Study guide: a nanobody against a DUF4351 domain-containing protein from Thermotogota

Target, a DUF4351 domain-containing protein from Thermotogota: MTLAKRLIDRGMKKGLEMGKADVIWKQMIKKFPNLQAAYLDKLKQLDEIRLDILALELLDIQSEEELKNHLPM
Binder, the starting nanobody and first template: QVKLEESGGGLVQAGRSLRLSCAASEHISNFRFMGWFRQAPGKERESVAVIYIASGSTSYADSVKGRFTISRDNAKKTLYLQMNSLKPEDTAVYYCAALSRYSPDFDSWGQGTQVTVSS

The two are predicted to dock like this:
Amino acid sequence: MTLAKRLIDRGMKKGLEMGKADVIWKQMIKKFPNLQAAYLDKLKQLDEIRLDILALELLDIQSEEELKNHLPM
Amino acid sequence: QVKLEESGGGLVQAGRSLRLSCAASEHISNFRFMGWFRQAPGKERESVAVIYIASGSTSYADSVKGRFTISRDNAKKTLYLQMNSLKPEDTAVYYCAALSRYSPDFDSWGQGTQVTVSS
């Protein structure tokens, strides 16, 4: 289990998924500054496994189109 | 053509343990992710556990955290799922899957192995 995953697992159960999605969103905006707010809503629909896959793949995603493949669009 | 073959399913009493194996036809290092999924009768297939092959980082569904452990043995080309403290709700066909291309959709799937947990 990675350090990032361990830190998320220590969080409160109630806020765990929101905190993980918020961190991923900040990374997404840093990489693609013009993302529409609708992408946050779609990110929040992902289960924990899909969020973890996206978190690990985000550095390799090179376009908004590739990012969309990870979301329920 | 990647081939995945699950084994180790069966009938077990609640509270007991079971270990699933998934033999791959090629080196596991060729995949980005591998994982276990399950489907109960009349329900949609759901994610159980995933492992990022390069780092060994793992992720689990909430319903199995603390009870199930995904692992791999690269030398044996095998993925494992250790299932402890089994519950009747864990009854399902369990599928091994792999993701080799840059995509969120797993592109290789096994035929599945039945796990039945009796109360």

Everything below, both the structures and the verdicts on binding, comes from computer prediction, and none of it has been tested in an assay. Residues are counted sequentially along each chain shown, not by an antibody numbering scheme.

1. The first mutation is V50W, in CDR2 of the binder. How does it compare with the starting design? It is predicted to bind worse, so the starting design remains the template. Val50 of the binder rests against Ile49 of the target, a small greasy side chain meeting another. With tryptophan there, the model finds no placement it trusts, so there are no new contacts to read. A likely reason is size: the indole is far bulkier than the side chain it replaces.

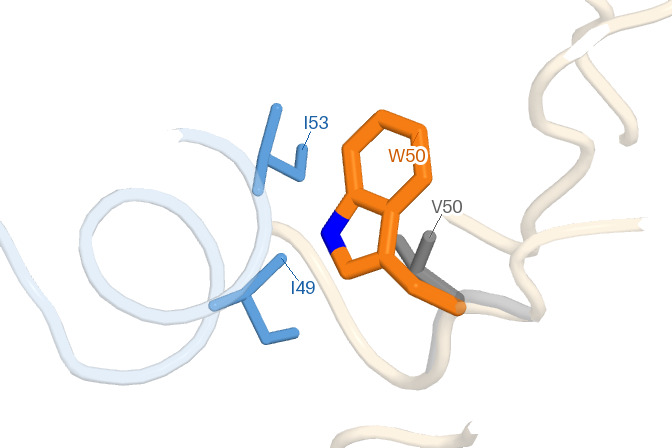
Close-up of V50W laid onto the earlier design's pose, with the old side chain in gray, the new one in orange and the target's Ile49 and Ile53 in blue. In every panel, a dashed line is a polar contact in that particular model; the text goes by what most predictions agree on, which may be fewer bonds.

2. Also in CDR2, Y52V swaps an aromatic side chain for a small aliphatic one. What does that do to the template? Predicted binding is reduced, and the mutation is dropped. Tyr52 of the binder lies against Leu56 of the target. The valine design has no reliable predicted pose, so what replaces that contact is unknown. Valine is greasy too, but it offers much less surface than tyrosine, and this may be what costs the design.

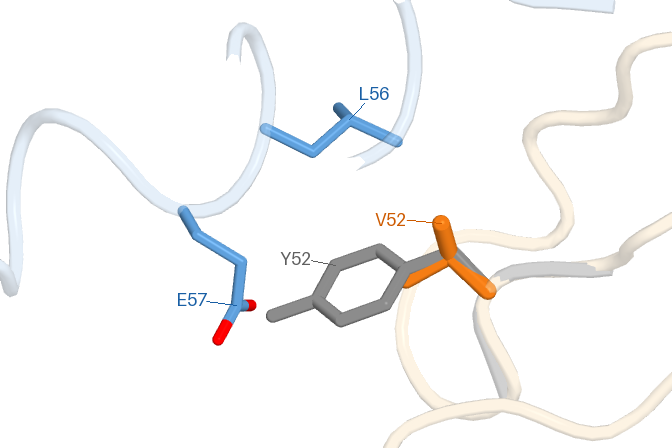
Close-up of Y52V laid onto the earlier design's pose, with the target's Leu56 and Glu57 drawn.

3. Would a longer polar side chain at position 58 of CDR2, through T58Q, make a difference? The model sees essentially none: the design scores level with the template, which stays in place. Neither Thr58 nor Gln58 of the binder holds a steady contact with the target. The simplest inference is that this side chain plays little part in the interface, whichever of the two polar residues is there.

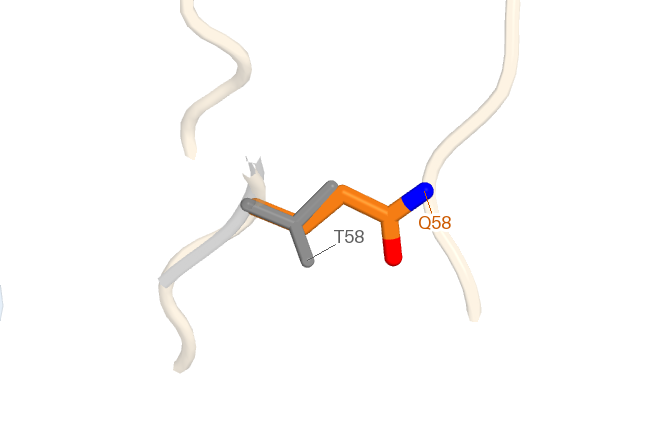
Close-up of T58Q, where no target residue is close enough to be drawn.

4. S59L, again in CDR2, trades a small hydroxyl side chain for a larger, purely greasy one. Where does this design land? It scores below the template and is not carried forward. Ser59 of the binder sits against Asp52 of the target and hydrogen-bonds to it. Leucine's side chain cannot form a hydrogen bond, which probably explains much of the loss next to a charged acid. The leucine design's pose is too uncertain to show what takes the bond's place.

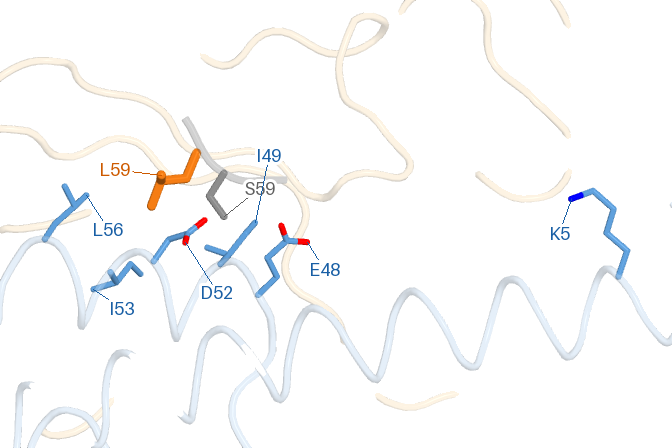
Close-up of S59L, with the target's Lys5, Glu48, Ile49, Asp52, Ile53 and Leu56 drawn.

5. Position 52 comes up again, this time with proline: Y52P. Does the template gain or lose? It loses; the proline design is less likely to bind, by the model, and Tyr52 stays. As with valine, the contact at stake is the one between the binder's tyrosine and the target's Leu56, and again no dependable pose emerges. Both replacements are smaller and lack an aromatic ring, so both may cover Leu56 poorly.

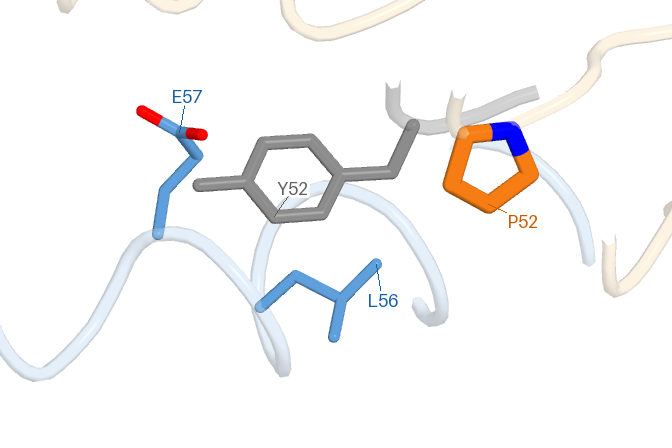
Close-up of Y52P, with the target's Leu56 and Glu57 drawn.

6. What follows from S57N, which puts a larger polar residue in CDR2? Predicted binding is unchanged, and the template is kept. Ser57 of the binder has no lasting contact with the target, and Asn57 does not gain one. As at position 58, a polar swap at a site that does not engage the target appears to matter little.

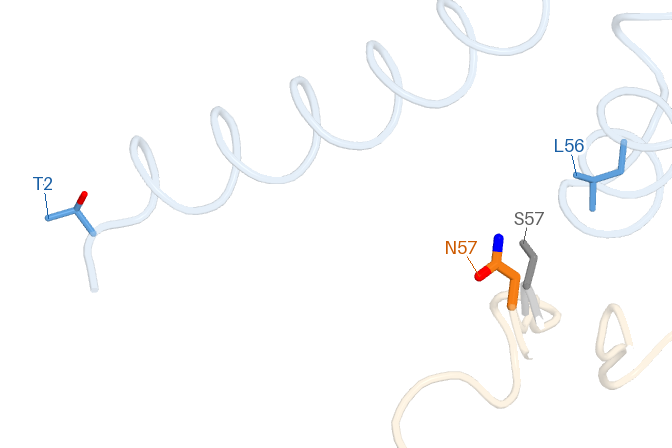
Close-up of S57N, with the target's Thr2 and Leu56 drawn.

7. Now to CDR3, where Y102P removes an aromatic side chain. Is the result better or worse than the template? Better: predicted binding is improved, and the proline design becomes the new template. The contacts alone would not have suggested it. Tyr102 of the binder lies against Asp60 of the target, whereas Pro102 only grazes Glu57 and Asp60. Side-chain contact has shrunk while the score has risen, and nothing in the listed contacts accounts for that.

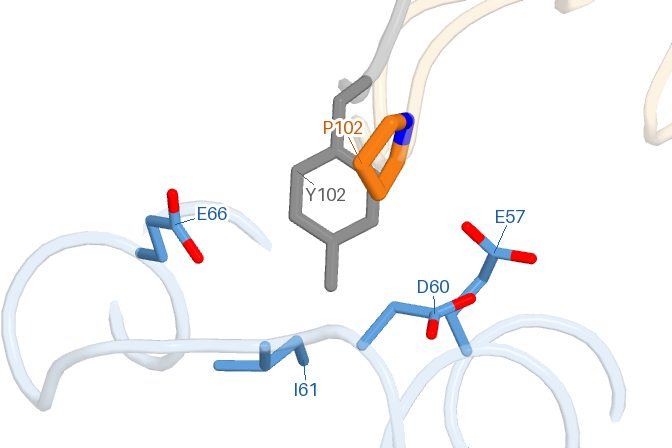
Close-up of Y102P, with the target's Glu57, Asp60, Ile61 and Glu66 drawn.

8. In CDR1, R32G strips a long, positively charged side chain down to nothing. How does the template fare without it? Very badly: the design is predicted to bind far worse, and Arg32 is retained. That arginine forms salt bridges with two acids of the target, Glu57 and Asp60. Glycine has no side chain to answer either charge, a likely cause of the drop. The model no longer places the binder with any confidence.

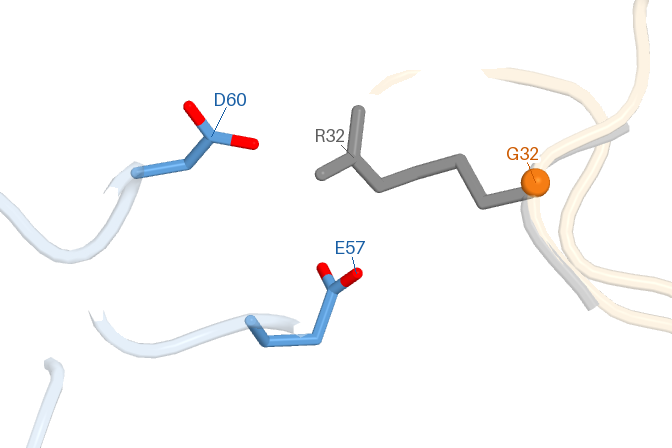
Close-up of R32G laid onto the earlier design's pose, with the target's Glu57 and Asp60 drawn.

9. P104G brings another change to CDR3, replacing a proline with the smallest residue of all. What is the verdict? The design scores above the template and takes its place, now carrying Y102P/P104G. Pro104 of the binder touches Asn69 and His70 of the target, and its backbone hydrogen-bonds to Arg50. Gly104 gives up the side-chain contact but keeps the backbone bond to Arg50 and adds one to His70. Nearby, the backbone of Pro102 also bonds to His70, and Asp105 comes to rest on Asn69. Perhaps the smaller residue lets the loop's backbone sit closer to the target.

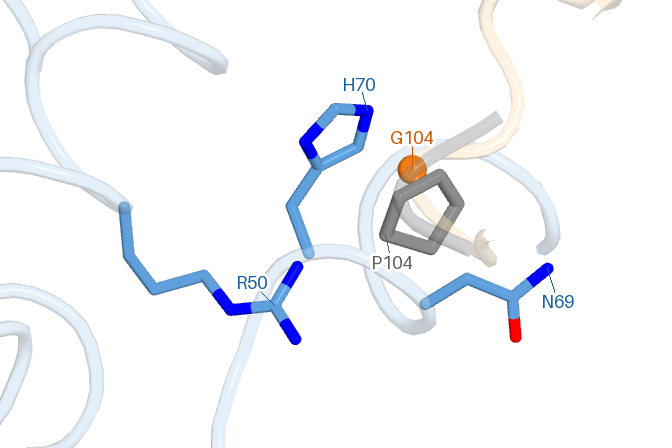
Close-up of P104G, with the target's Arg50, Asn69 and His70 drawn.

10. Back in CDR1, F33W exchanges one aromatic side chain for a larger one. Does the extra size help or hurt? It helps a great deal: the design is predicted to bind far better and becomes the template. Phe33 of the binder lies on Ile53, Leu56 and Glu57 of the target. Trp33 keeps the two greasy neighbors, reaches Asp52 and hydrogen-bonds to Glu57. Tryptophan joins a broad aromatic surface to a polar N–H group, which plausibly suits a patch where greasy and acidic residues mix. CDR3 gains contacts as well, with Pro102 meeting Ile61 and Ser103 meeting Glu66 and Asn69.

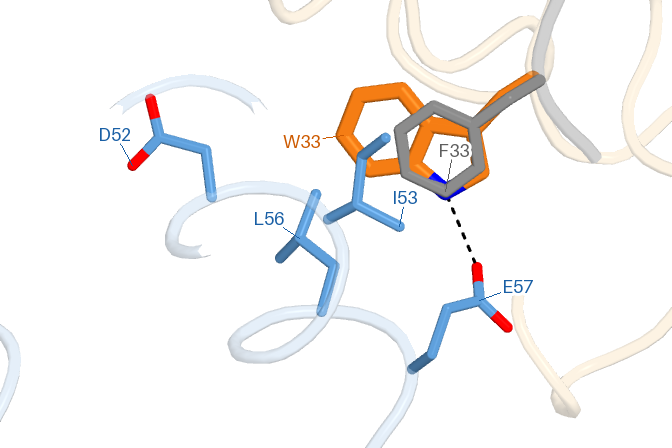
Close-up of F33W, with the target's Asp52, Ile53, Leu56 and Glu57 drawn.

11. V50I returns to position 50 with a gentler change, adding a single carbon. Is the new template indifferent to it? Far from it: the design scores far below, and Val50 stays. Oddly, Ile50 of the binder still touches the same two target residues as Val50, Ile49 and Ile53. The differences lie elsewhere: Ser59 loses its contact with Ile49, Pro102 with Ile61 and Ser103 with Asn69, while the backbone of Ser103 gains a hydrogen bond to Asn69. Room may be tight here, which would also fit the result for tryptophan, though the contacts do not prove it.

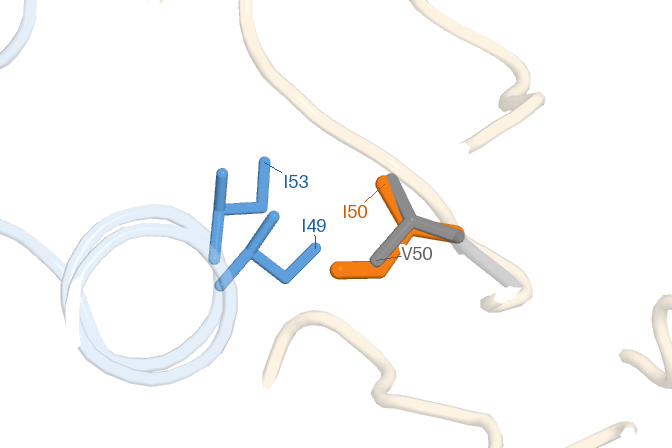
Close-up of V50I, with the target's Ile49 and Ile53 drawn.

12. F106V trims an aromatic residue in CDR3 to a small aliphatic one. What becomes of the template's score? It falls steeply, and the mutation is rejected. Phe106 of the binder rests on Ile53 of the target, while Val106 has no steady contact at all, probably because it is too small to fill the same space. Trp33 suffers too, losing Asp52, Leu56 and its hydrogen bond to Glu57. Two new hydrogen bonds, from Ser47 to Asp47 and from the backbone of Ser103 to Asn69, do not make up for this in the prediction.

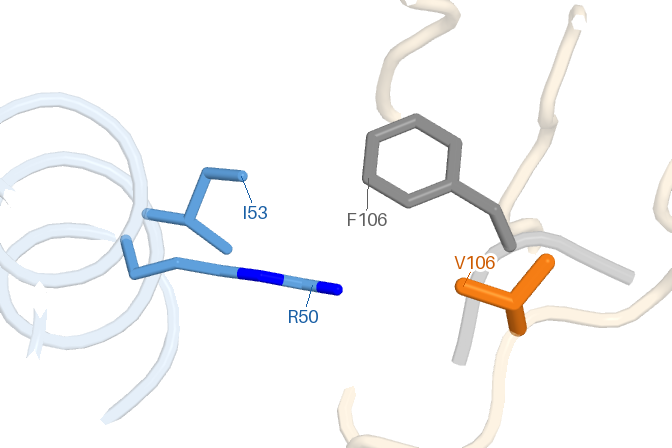
Close-up of F106V, with the target's Arg50 and Ile53 drawn.

13. G104A adds just one methyl group to CDR3. Can the template absorb it? Not according to the model, which ranks the design far lower, so Gly104 remains. The glycine's backbone hydrogen bonds to Arg50 and His70 of the target both disappear, and Ala104 merely brushes Asn69 and His70. Ser103 loses its contact with Asn69 and its own backbone bond to His70, and Pro102 loses Ile61. Even a methyl group may be too large for the loop to keep its close approach.

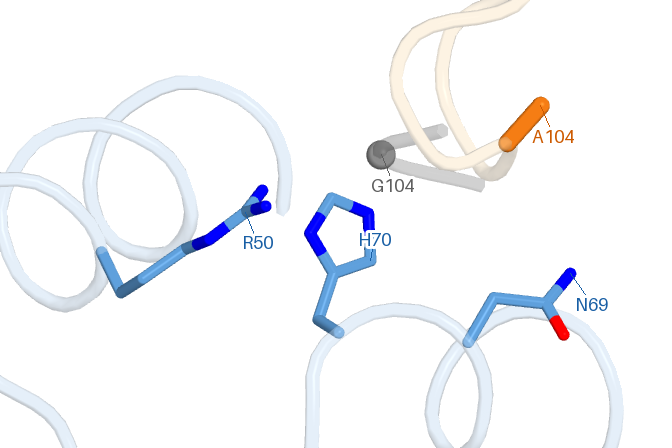
Close-up of G104A, with the target's Arg50, Asn69 and His70 drawn.

14. Could histidine stand in for the arginine in CDR1, through R32H? The design is far less likely to bind, by the model, and the template holds. His32 of the binder still touches Glu57 of the target and hydrogen-bonds to it, but both salt bridges, to Glu57 and Asp60, are gone. Histidine is shorter and often uncharged, so it is probably a weaker partner for two acids. Arg101 partly compensates, pairing with Glu66 and bonding to the backbone of Asp60, and Trp33 now touches Glu57. Pro102, however, loses its contacts with Asp60 and Ile61 and its backbone bond to His70.

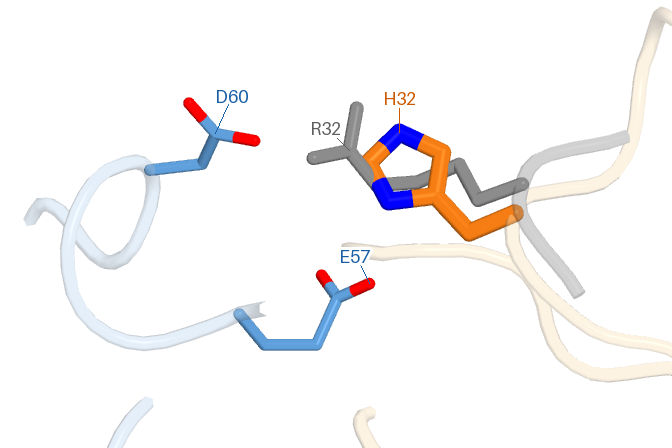
Close-up of R32H, with the target's Glu57 and Asp60 drawn.

15. What if the charge at that position is reversed, with R32E? Predicted binding is sharply reduced, and the arginine stays once more. Glu32 would place a negative charge where the template's positive one meets Glu57 and Asp60 of the target. Repulsion between like charges is the natural inference, although no trustworthy pose exists in which to see it.

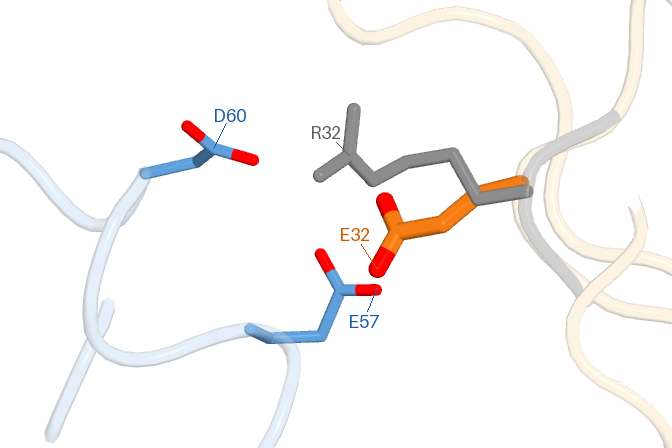
Close-up of R32E laid onto the earlier design's pose, with the target's Glu57 and Asp60 drawn.

16. R101L removes a different positive charge, this one in CDR3. Does it matter as much? It does not; the design scores about the same as the template, which is left as it was. Arg101 of the binder only skims Glu57 of the target, and Leu101 does likewise. With so little contact on either side of the swap, the charge here seems to contribute little.

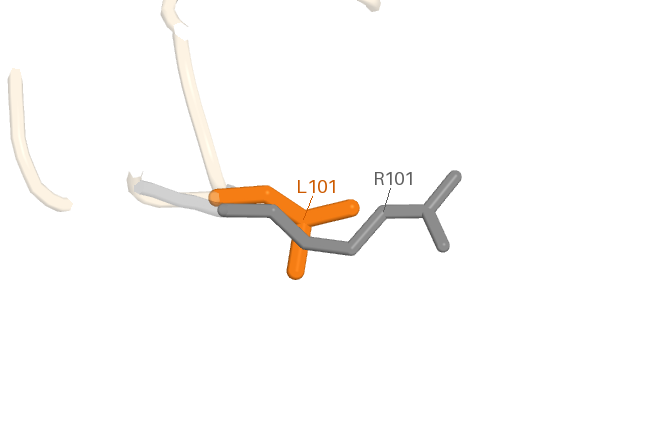
Close-up of R101L, where no target residue is close enough to be drawn.

The best design overall is therefore the template reached with F33W, which carries F33W/Y102P/P104G and is predicted to bind far better than the starting nanobody.

Final design: QVKLEESGGGLVQAGRSLRLSCAASEHISNFRWMGWFRQAPGKERESVAVIYIASGSTSYADSVKGRFTISRDNAKKTLYLQMNSLKPEDTAVYYCAALSRPSGDFDSWGQGTQVTVSS

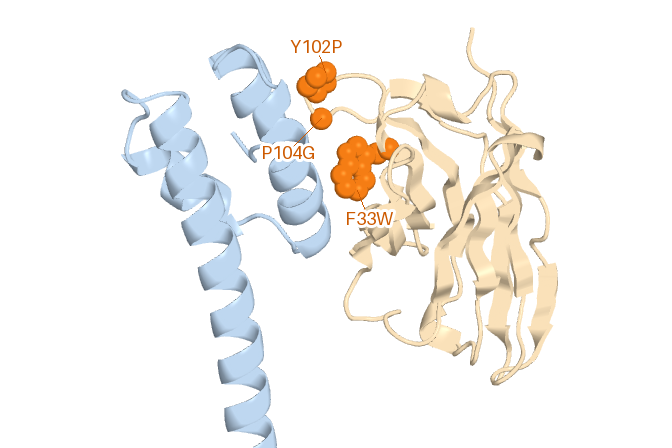
The whole final complex, with the target in pale blue, the binder in pale orange and the side chains that differ from the start as orange spheres.

What does this target want from a binder? The predictions favor a positive charge facing the acids Glu57 and Asp60: arginine at position 32 outscores glycine, histidine and glutamate. Beside it, they favor a broad aromatic side chain at 33, where tryptophan beats phenylalanine, over Ile53 and Leu56. Tyrosine at 52 and phenylalanine at 106 extend that greasy contact, and the smaller replacements tried there score lower. Position 50 calls for a compact valine, since both larger residues do worse, and position 59 for a serine that can hydrogen-bond to Asp52.

In CDR3, glycine at 104 is preferred to both proline and alanine, apparently because the loop's backbone can then bond to Arg50 and His70. Proline at 102 beats tyrosine, for reasons the contacts leave open. Positions 57, 58 and 101 tolerate the single swap tried at each, so they look like poor places to seek large gains. Lys65, which pairs with Glu48, and Asp62, which pairs with Lys13 but sits near Glu17 and Glu48, were never varied, so their value remains a guess. Above all, the predictions advise against removing the charge at 32, crowding position 50 or adding bulk at 104.